# Side-chain edits in a nanobody against an IrrE N-terminal-like domain

The target is an IrrE N-terminal-like domain-containing protein from Candidatus Pacearchaeota.

Target sequence: MGVYQGYQIFMRHHGKVIPLSLQEGHSGFFEVIRSIDIIAIGVNESLTQPEKVKTIIHEFVHLGIEREHIFGDYNSNPFNNMDKNDFTRYEENVESLTQDIYNCQPRFVEHIMQRFLRKD

Starting nanobody, numbered sequentially along the chain: QVQLQESGGGLVQAGGSLRLSCAVSGITFSSTSMYWYRQAPGKQRELVAIITPKGLILYADSAKGRFTISRDNTKNTVYLQMDNLKPEDTAVYYCNAEWRGTSYWGQGTQVTVSS

Modelled complex:
Amino acid sequence: MGVYQGYQIFMRHHGKVIPLSLQEGHSGFFEVIRSIDIIAIGVNESLTQPEKVKTIIHEFVHLGIEREHIFGDYNSNPFNNMDKNDFTRYEENVESLTQDIYNCQPRFVEHIMQRFLRKD
Amino acid sequence: QVQLQESGGGLVQAGGSLRLSCAVSGITFSSTSMYWYRQAPGKQRELVAIITPKGLILYADSAKGRFTISRDNTKNTVYLQMDNLKPEDTAVYYCNAEWRGTSYWGQGTQVTVSS
Repeated sequence: MGVYQGYQIFMRHHGKVIPLSLQEGHSGFFEVIRSIDIIAIGVNESLTQPEKVKTIIHEFVHLGIEREHIFGDYNSNPFNNMDKNDFTRYEENVESLTQDIYNCQPRFVEHIMQRFLRKD
Repeated sequence: QVQLQESGGGLVQAGGSLRLSCAVSGITFSSTSMYWYRQAPGKQRELVAIITPKGLILYADSAKGRFTISRDNTKNTVYLQMDNLKPEDTAVYYCNAEWRGTSYWGQGTQVTVSS
């Protein structure tokens, strides 16, 4: 399943979840920092805990799908070169998968919350 | 060609502040991760801070809470604001860019913090 592949890649590459002040409507993103072998997920800090969990899952889905391209040249990555209609369709598919995982994988959801969002 | 030029270093008393700048040319700055490293005498060069094109920021533990990295894409410049400086912050500070798989370095700027 693509989300578990994304999670595994994230953890293998010293994954970090980082709270950020993002504009309204922006939940999060991932970035690969190749020179220090880090994958980082930025999460809008104003989100509720359930929304933060969904955001992290959403980025794991992206990582899983895009896995063959995330360590290559940015401009050659087909996921950075989609037209608007293809990008919208892609994001809708990622969101649909995210909702399915959130609703149907409660142990994974709890694991993400404990591992990345627990404040102690 | 790609050029990175640091400025803003100098001598400062402990507890003081400095703002480093790094002007960058010859790359697409807005799509480039920018880094600050430092190297104290007799030590290996260490990462201080990173700012990515999407605005994600990471700090080394020694810099958290005291240093602030920022960027101005209109000026192709990355900054490091250093507050509450300590003698152990004494080092040569280097600007670094990772662009299209290649790492580019400035010549460095000396920061000296006296007690």

All structures and effects on binding described here were predicted by computation, and none was measured.

## 1. Y35→L and T52→H

The first candidate combined the binder edits Y35→L in CDR1 and T52→H in CDR2, and the pair was predicted to be deleterious. In the starting design, Y35 lay against target I33 and S35 and hydrogen-bonded to the serine. Binder T52 hydrogen-bonded to target E31 and rested on E31 and I33.

The candidate could not be placed reliably on the target. Leucine has no side-chain hydrogen-bonding group, and histidine is much bulkier than threonine, so either edit could have been responsible.

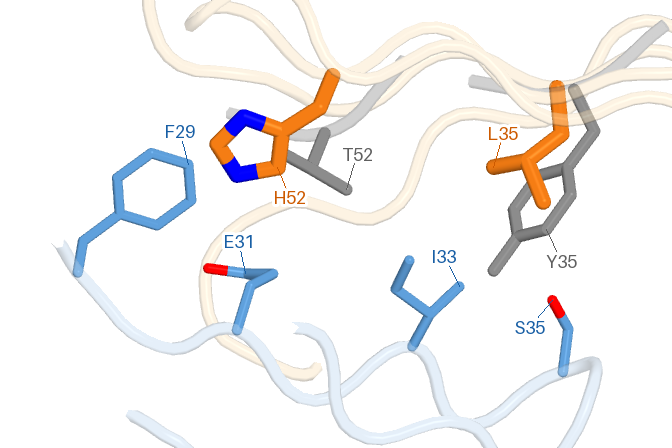
Binder edits T52→H and Y35→L are shown with old side chains in gray, new ones in orange, and target F29, E31, I33 and S35 in blue. These views use one predicted model apiece and draw its polar contacts as dashes; only those that persist from model to model count as bonds in the text.

## 2. Y35→R and E98→D

Together, Y35→R and the CDR3 edit E98→D were computed to be unfavorable. Binder Y35 and E98 had both hydrogen-bonded to the target loop residue S35, with E98 reaching its backbone. Arginine brought a long, positive side chain to this spot, while aspartate shortened the acid by one carbon. No dependable binding mode emerged, and the two effects could not be separated.

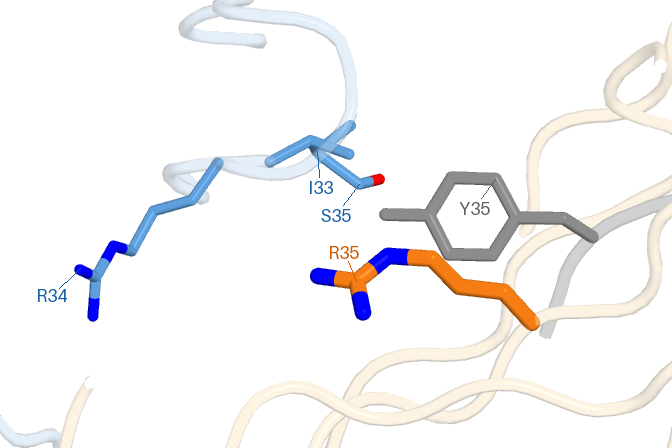
The Y35→R edit is shown with target I33, R34 and S35.

## 3. L58→G

On its own, L58→G in CDR2 was predicted to be deleterious. The leucine had rested on I18, a hydrophobic residue in a target strand. Without it, the placement of the nanobody became uncertain. Glycine offers no side chain to bury and makes the backbone more flexible, and both may have mattered.

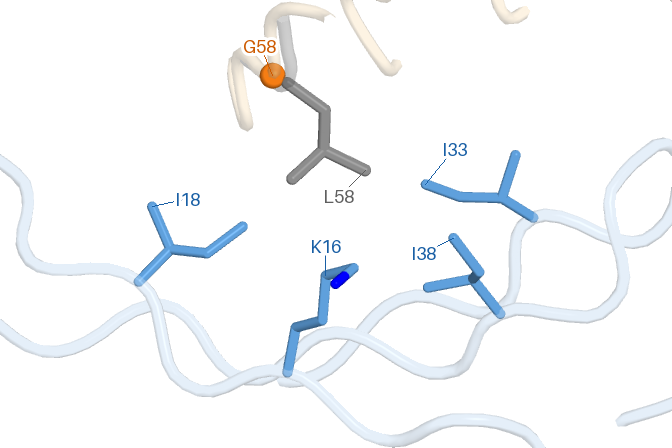
The L58→G variant, laid onto the earlier design's pose, is shown with target K16, I18, I33 and I38.

## 4. L56→N

The CDR2 edit L56→N was computed to be unfavorable. Binder L56 had sat on a nonpolar patch formed by the target strand residues I18, F29 and A40, and the asparagine candidate had no well-defined pose. Asparagine is close to leucine in size, which suggested a problem of polarity: an amide gives up its hydrogen bonds to water on burial, and these side chains offer none in return.

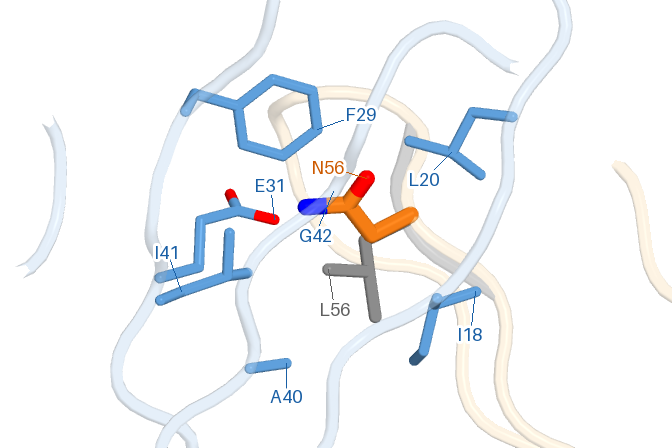
The L56→N variant, laid onto the earlier design's pose, appears among target residues including I18, F29 and A40.

## 5. G101→A

For G101→A in CDR3, the predicted effect was neutral. Glycine only grazed target R34, and alanine did the same. The added methyl group apparently neither filled a useful space nor caused a clash, and the starting design remained the current lead.

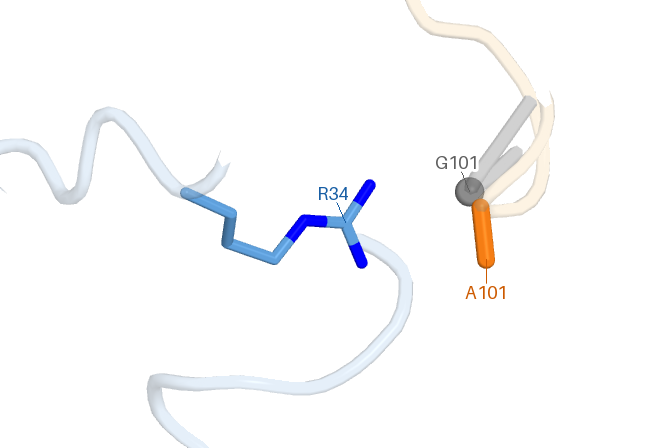
The G101→A edit is shown beside target R34.

## 6. L56→W and E98→H

A candidate carrying L56→W and E98→H was predicted to be deleterious. It gave no trustworthy pose in which to follow the contacts of position 56 with target I18, F29 and A40, or the hydrogen bond from position 98 to the target S35 backbone. Tryptophan is hydrophobic but may have been too large for the patch. Histidine also changed the shape and charge at 98, so the cause stayed open.

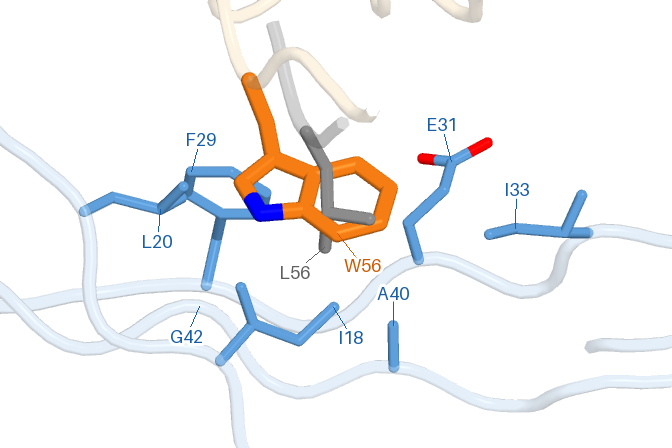
The L56→W edit is shown among target residues including I18, L20, F29 and A40.

## 7. L56→I

The edit L56→I was computed to be strongly favorable, and this candidate became the current lead. Isoleucine lay on target I18, F29 and A40, just as leucine had. Nearby, binder K54 lost its hydrogen bond to the backbone of target F30.

These contacts did not explain so large a gain. Isoleucine has the same volume as leucine but branches at the β-carbon, so it may have fitted the patch more closely or steadied the local backbone.

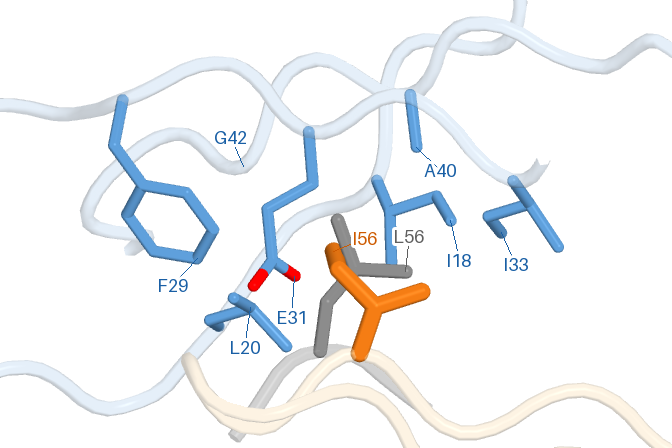
The L56→I edit is shown among target residues including I18, F29, I33 and A40.

## 8. T28→N

In CDR1, T28→N was predicted to be neutral and was not carried forward. The threonine had only brushed N75 in a target helix, and the asparagine made no consistent contact with the target. So marginal a contact probably contributed little.

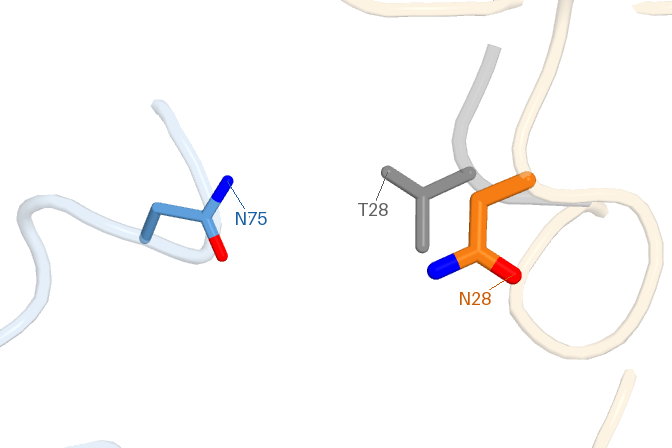
The T28→N edit is shown with target N75.

## 9. T28→S and I56→R

The combination of T28→S and I56→R was computed to be strongly unfavorable. No reliable complex was obtained. Binder T28 had lain at the rim near target N75, whereas I56 had covered target I18, F29 and A40. A charged guanidinium group is costly to bury on such a surface, which made arginine the likelier cause, although this candidate alone could not establish that.

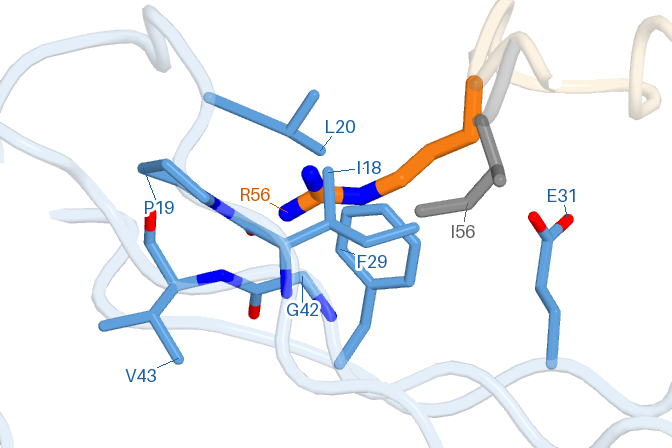
The I56→R variant, laid onto the earlier design's pose, appears with target residues including I18, L20, F29 and E31.

## 10. I56→T

By itself, I56→T was predicted to be strongly deleterious. The snug contact with target I18, F29 and A40 gave way to an uncertain pose. Threonine shares the β-branch of isoleucine but is smaller and carries a hydroxyl, so branching alone was evidently not enough. Taken with the asparagine result, this suggested that the patch needed a nonpolar side chain of sufficient size.

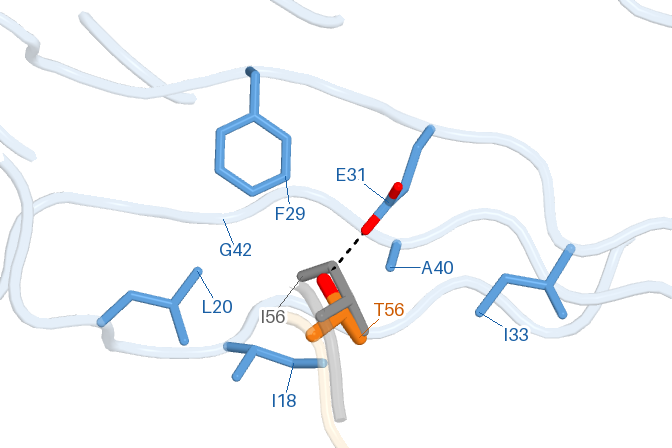
The I56→T edit is shown among target residues including I18, F29 and A40.

## 11. T28→S

Tested alone, T28→S was computed to be neutral, and the current lead kept its threonine. Serine gave up the glancing contact with target N75 and found no stable replacement. Because this edit was harmless in isolation, the large loss in candidate 9 could reasonably be assigned to I56→R.

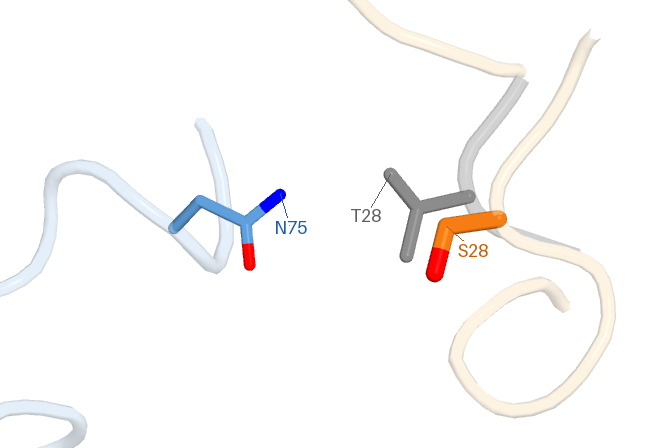
The T28→S edit is shown with target N75.

## 12. T52→S and E98→D

The paired edits T52→S and E98→D were predicted to be deleterious. Serine kept the hydrogen bond to target E31 but, lacking the methyl group of threonine, no longer packed against E31 and I33. Aspartate still touched target S35 but did not hydrogen-bond to its backbone. Each edit preserved a functional group while removing a carbon, and each lost an interaction. Their shares in the outcome were unknown.

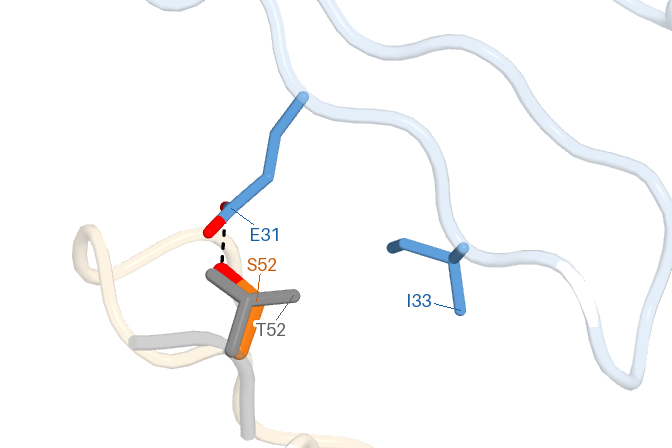
The T52→S edit is shown with target E31 and I33.

## 13. L58→F and G101→D

Made together, L58→F and G101→D were computed to be favorable, and both passed into the current lead. In the preceding lead, L58 had only skimmed target I18, I33, I36 and I38. The larger phenylalanine settled against K16, I33, I36 and I38, as suits an aromatic ring on a largely aliphatic surface.

Binder G101 had had no lasting target contact in that lead. Aspartate lay against target D73 and Y74 and hydrogen-bonded to the Y74 backbone, despite the nearby negative charge of D73. Binder R100 also came to rest on Y74. Meanwhile, binder Y35 lost its contact with target I33, and binder E98 lost its hydrogen bond to the target S35 backbone. The new contacts apparently outweighed these costs, but neither edit could be credited alone.

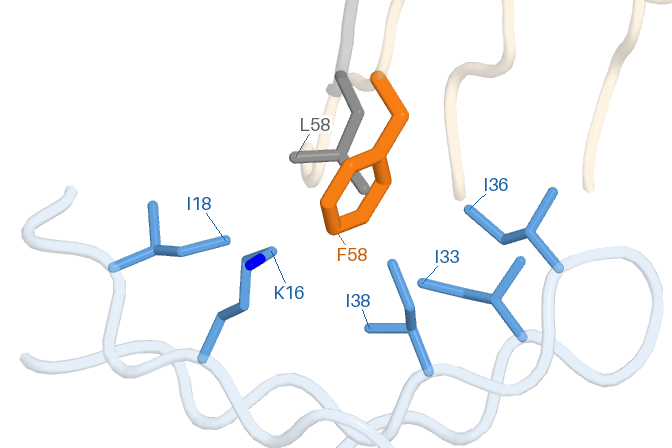
The L58→F edit is shown with target K16, I18, I33, I36 and I38.

## 14. R100→H

The CDR3 edit R100→H was predicted to be neutral and was not kept. Histidine lay against target Y74, as arginine had. Both have flat groups that can rest on an aromatic ring, so contact with the tyrosine may have mattered more than a full positive charge.

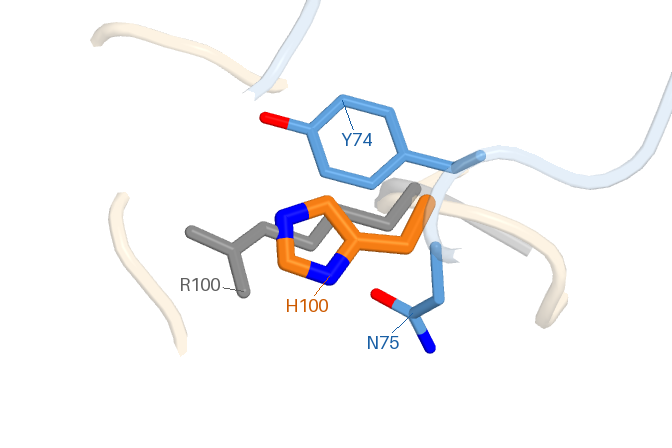
The R100→H edit is shown with target Y74 and N75.

## 15. T52→N and R100→S

With T52→N and R100→S, the computed effect was strongly unfavorable. The candidate lacked a credible pose. Asparagine can form hydrogen bonds but has a different reach from threonine and no methyl group to lay against target I33, while serine was probably too short to cover target Y74. Either loss could have contributed. Every candidate that replaced T52 had fared worse, though each also carried a second edit.

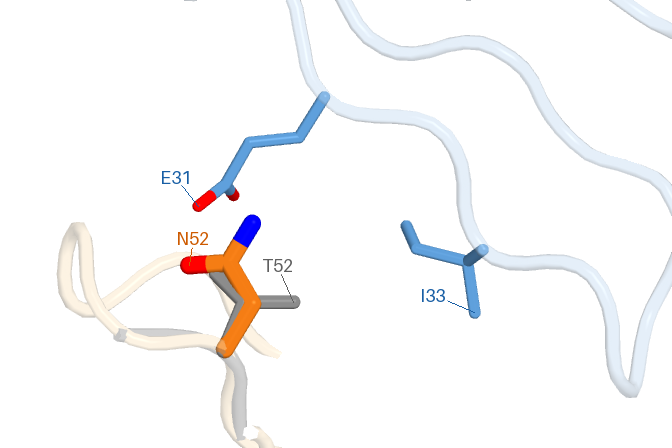
The T52→N variant, laid onto the earlier design's pose, is shown with target E31 and I33.

## 16. Y35→E

The edit Y35→E was predicted to be strongly beneficial and was adopted into the current lead. By this stage the tyrosine had left target I33 and only rested on and hydrogen-bonded to target S35. Glutamate kept the hydrogen bond without the packing.

No new contact at this position accounted for the gain. A slimmer, flexible acceptor may have served the serine better than a bulky ring. That reading fitted the earlier results with leucine and arginine, whose side chains are not acceptors, although those candidates had other edits and a different background.

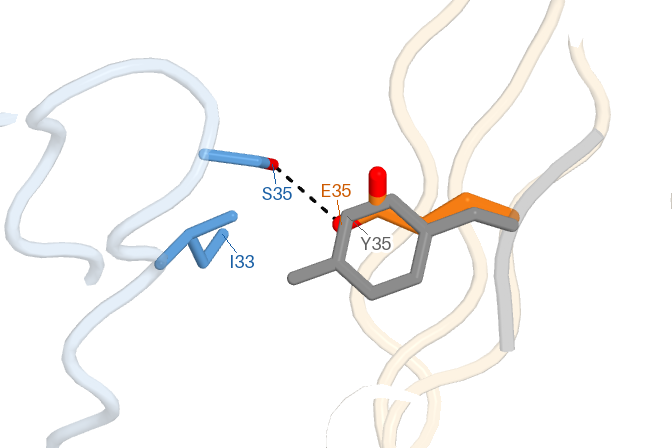
The Y35→E edit is shown with target I33 and S35.

## 17. K54→I

In CDR2, K54→I was computed to be strongly unfavorable and was not retained. Like lysine, isoleucine lay against target F29 and E31 and kept the backbone hydrogen bond to E31. It also reached target L20, while binder I56 gained contact with L20 and lost it with F29.

The added hydrophobic contact thus did not help. The branched side chain may have disturbed the seating of I56, or the positive charge of lysine may have been useful beside the acidic E31.

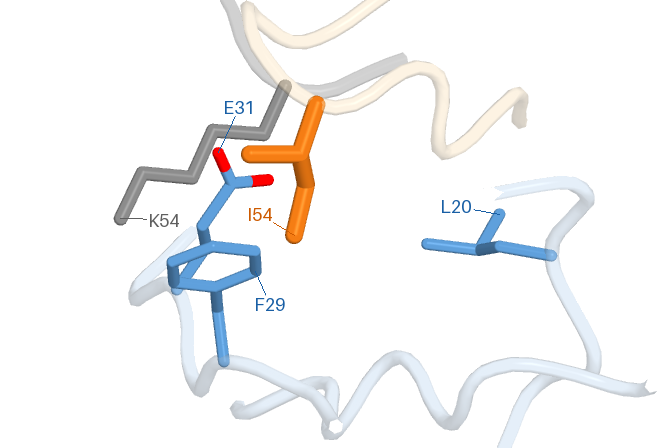
The K54→I edit is shown with target L20, F29 and E31.

## The final design

Candidate 16 was the best overall, carrying Y35→E, L56→I, L58→F and G101→D. Its interface was modelled with confidence, and it was predicted to bind far better than the starting design.

Final sequence: QVQLQESGGGLVQAGGSLRLSCAVSGITFSSTSMEWYRQAPGKQRELVAIITPKGIIFYADSAKGRFTISRDNTKNTVYLQMDNLKPEDTAVYYCNAEWRDTSYWGQGTQVTVSS

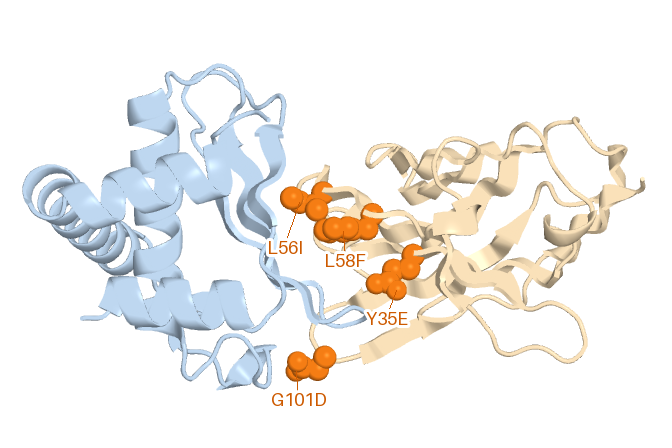
The final complex is shown with the target in pale blue, the binder in pale orange, and the side chains that differ from the start as orange spheres.

## What the target wants from a binder

The predictions favored an interface carried mainly by CDR2 on the target's hydrophobic strands. Binder position 56, over target I18, F29 and A40, called for a medium-sized aliphatic side chain, with isoleucine well ahead of leucine. Position 58 needed hydrophobic bulk, and in the final design phenylalanine covered target K16, I18, I33, I36 and I38. Binder I50, which was never varied, lay on target I33 and I36. Around target E31, the predictions supported keeping binder T52, with both its hydroxyl and its methyl, and binder K54.

Beyond CDR2, they favored glutamate at 35 as a hydrogen-bond partner for target S35. Arginine or histidine at 100 served to cover target Y74, and aspartate at 101, introduced together with F58, bonded to the Y74 backbone. Binder position 28 was indifferent to the small polar edits tried.

The predictions argued against polar or charged side chains at 56, glycine at 58 and isoleucine at 54. Tryptophan at 56, leucine or arginine at 35, serine at 100 and replacements of T52 or E98 also warranted caution, although each was tested only alongside another edit.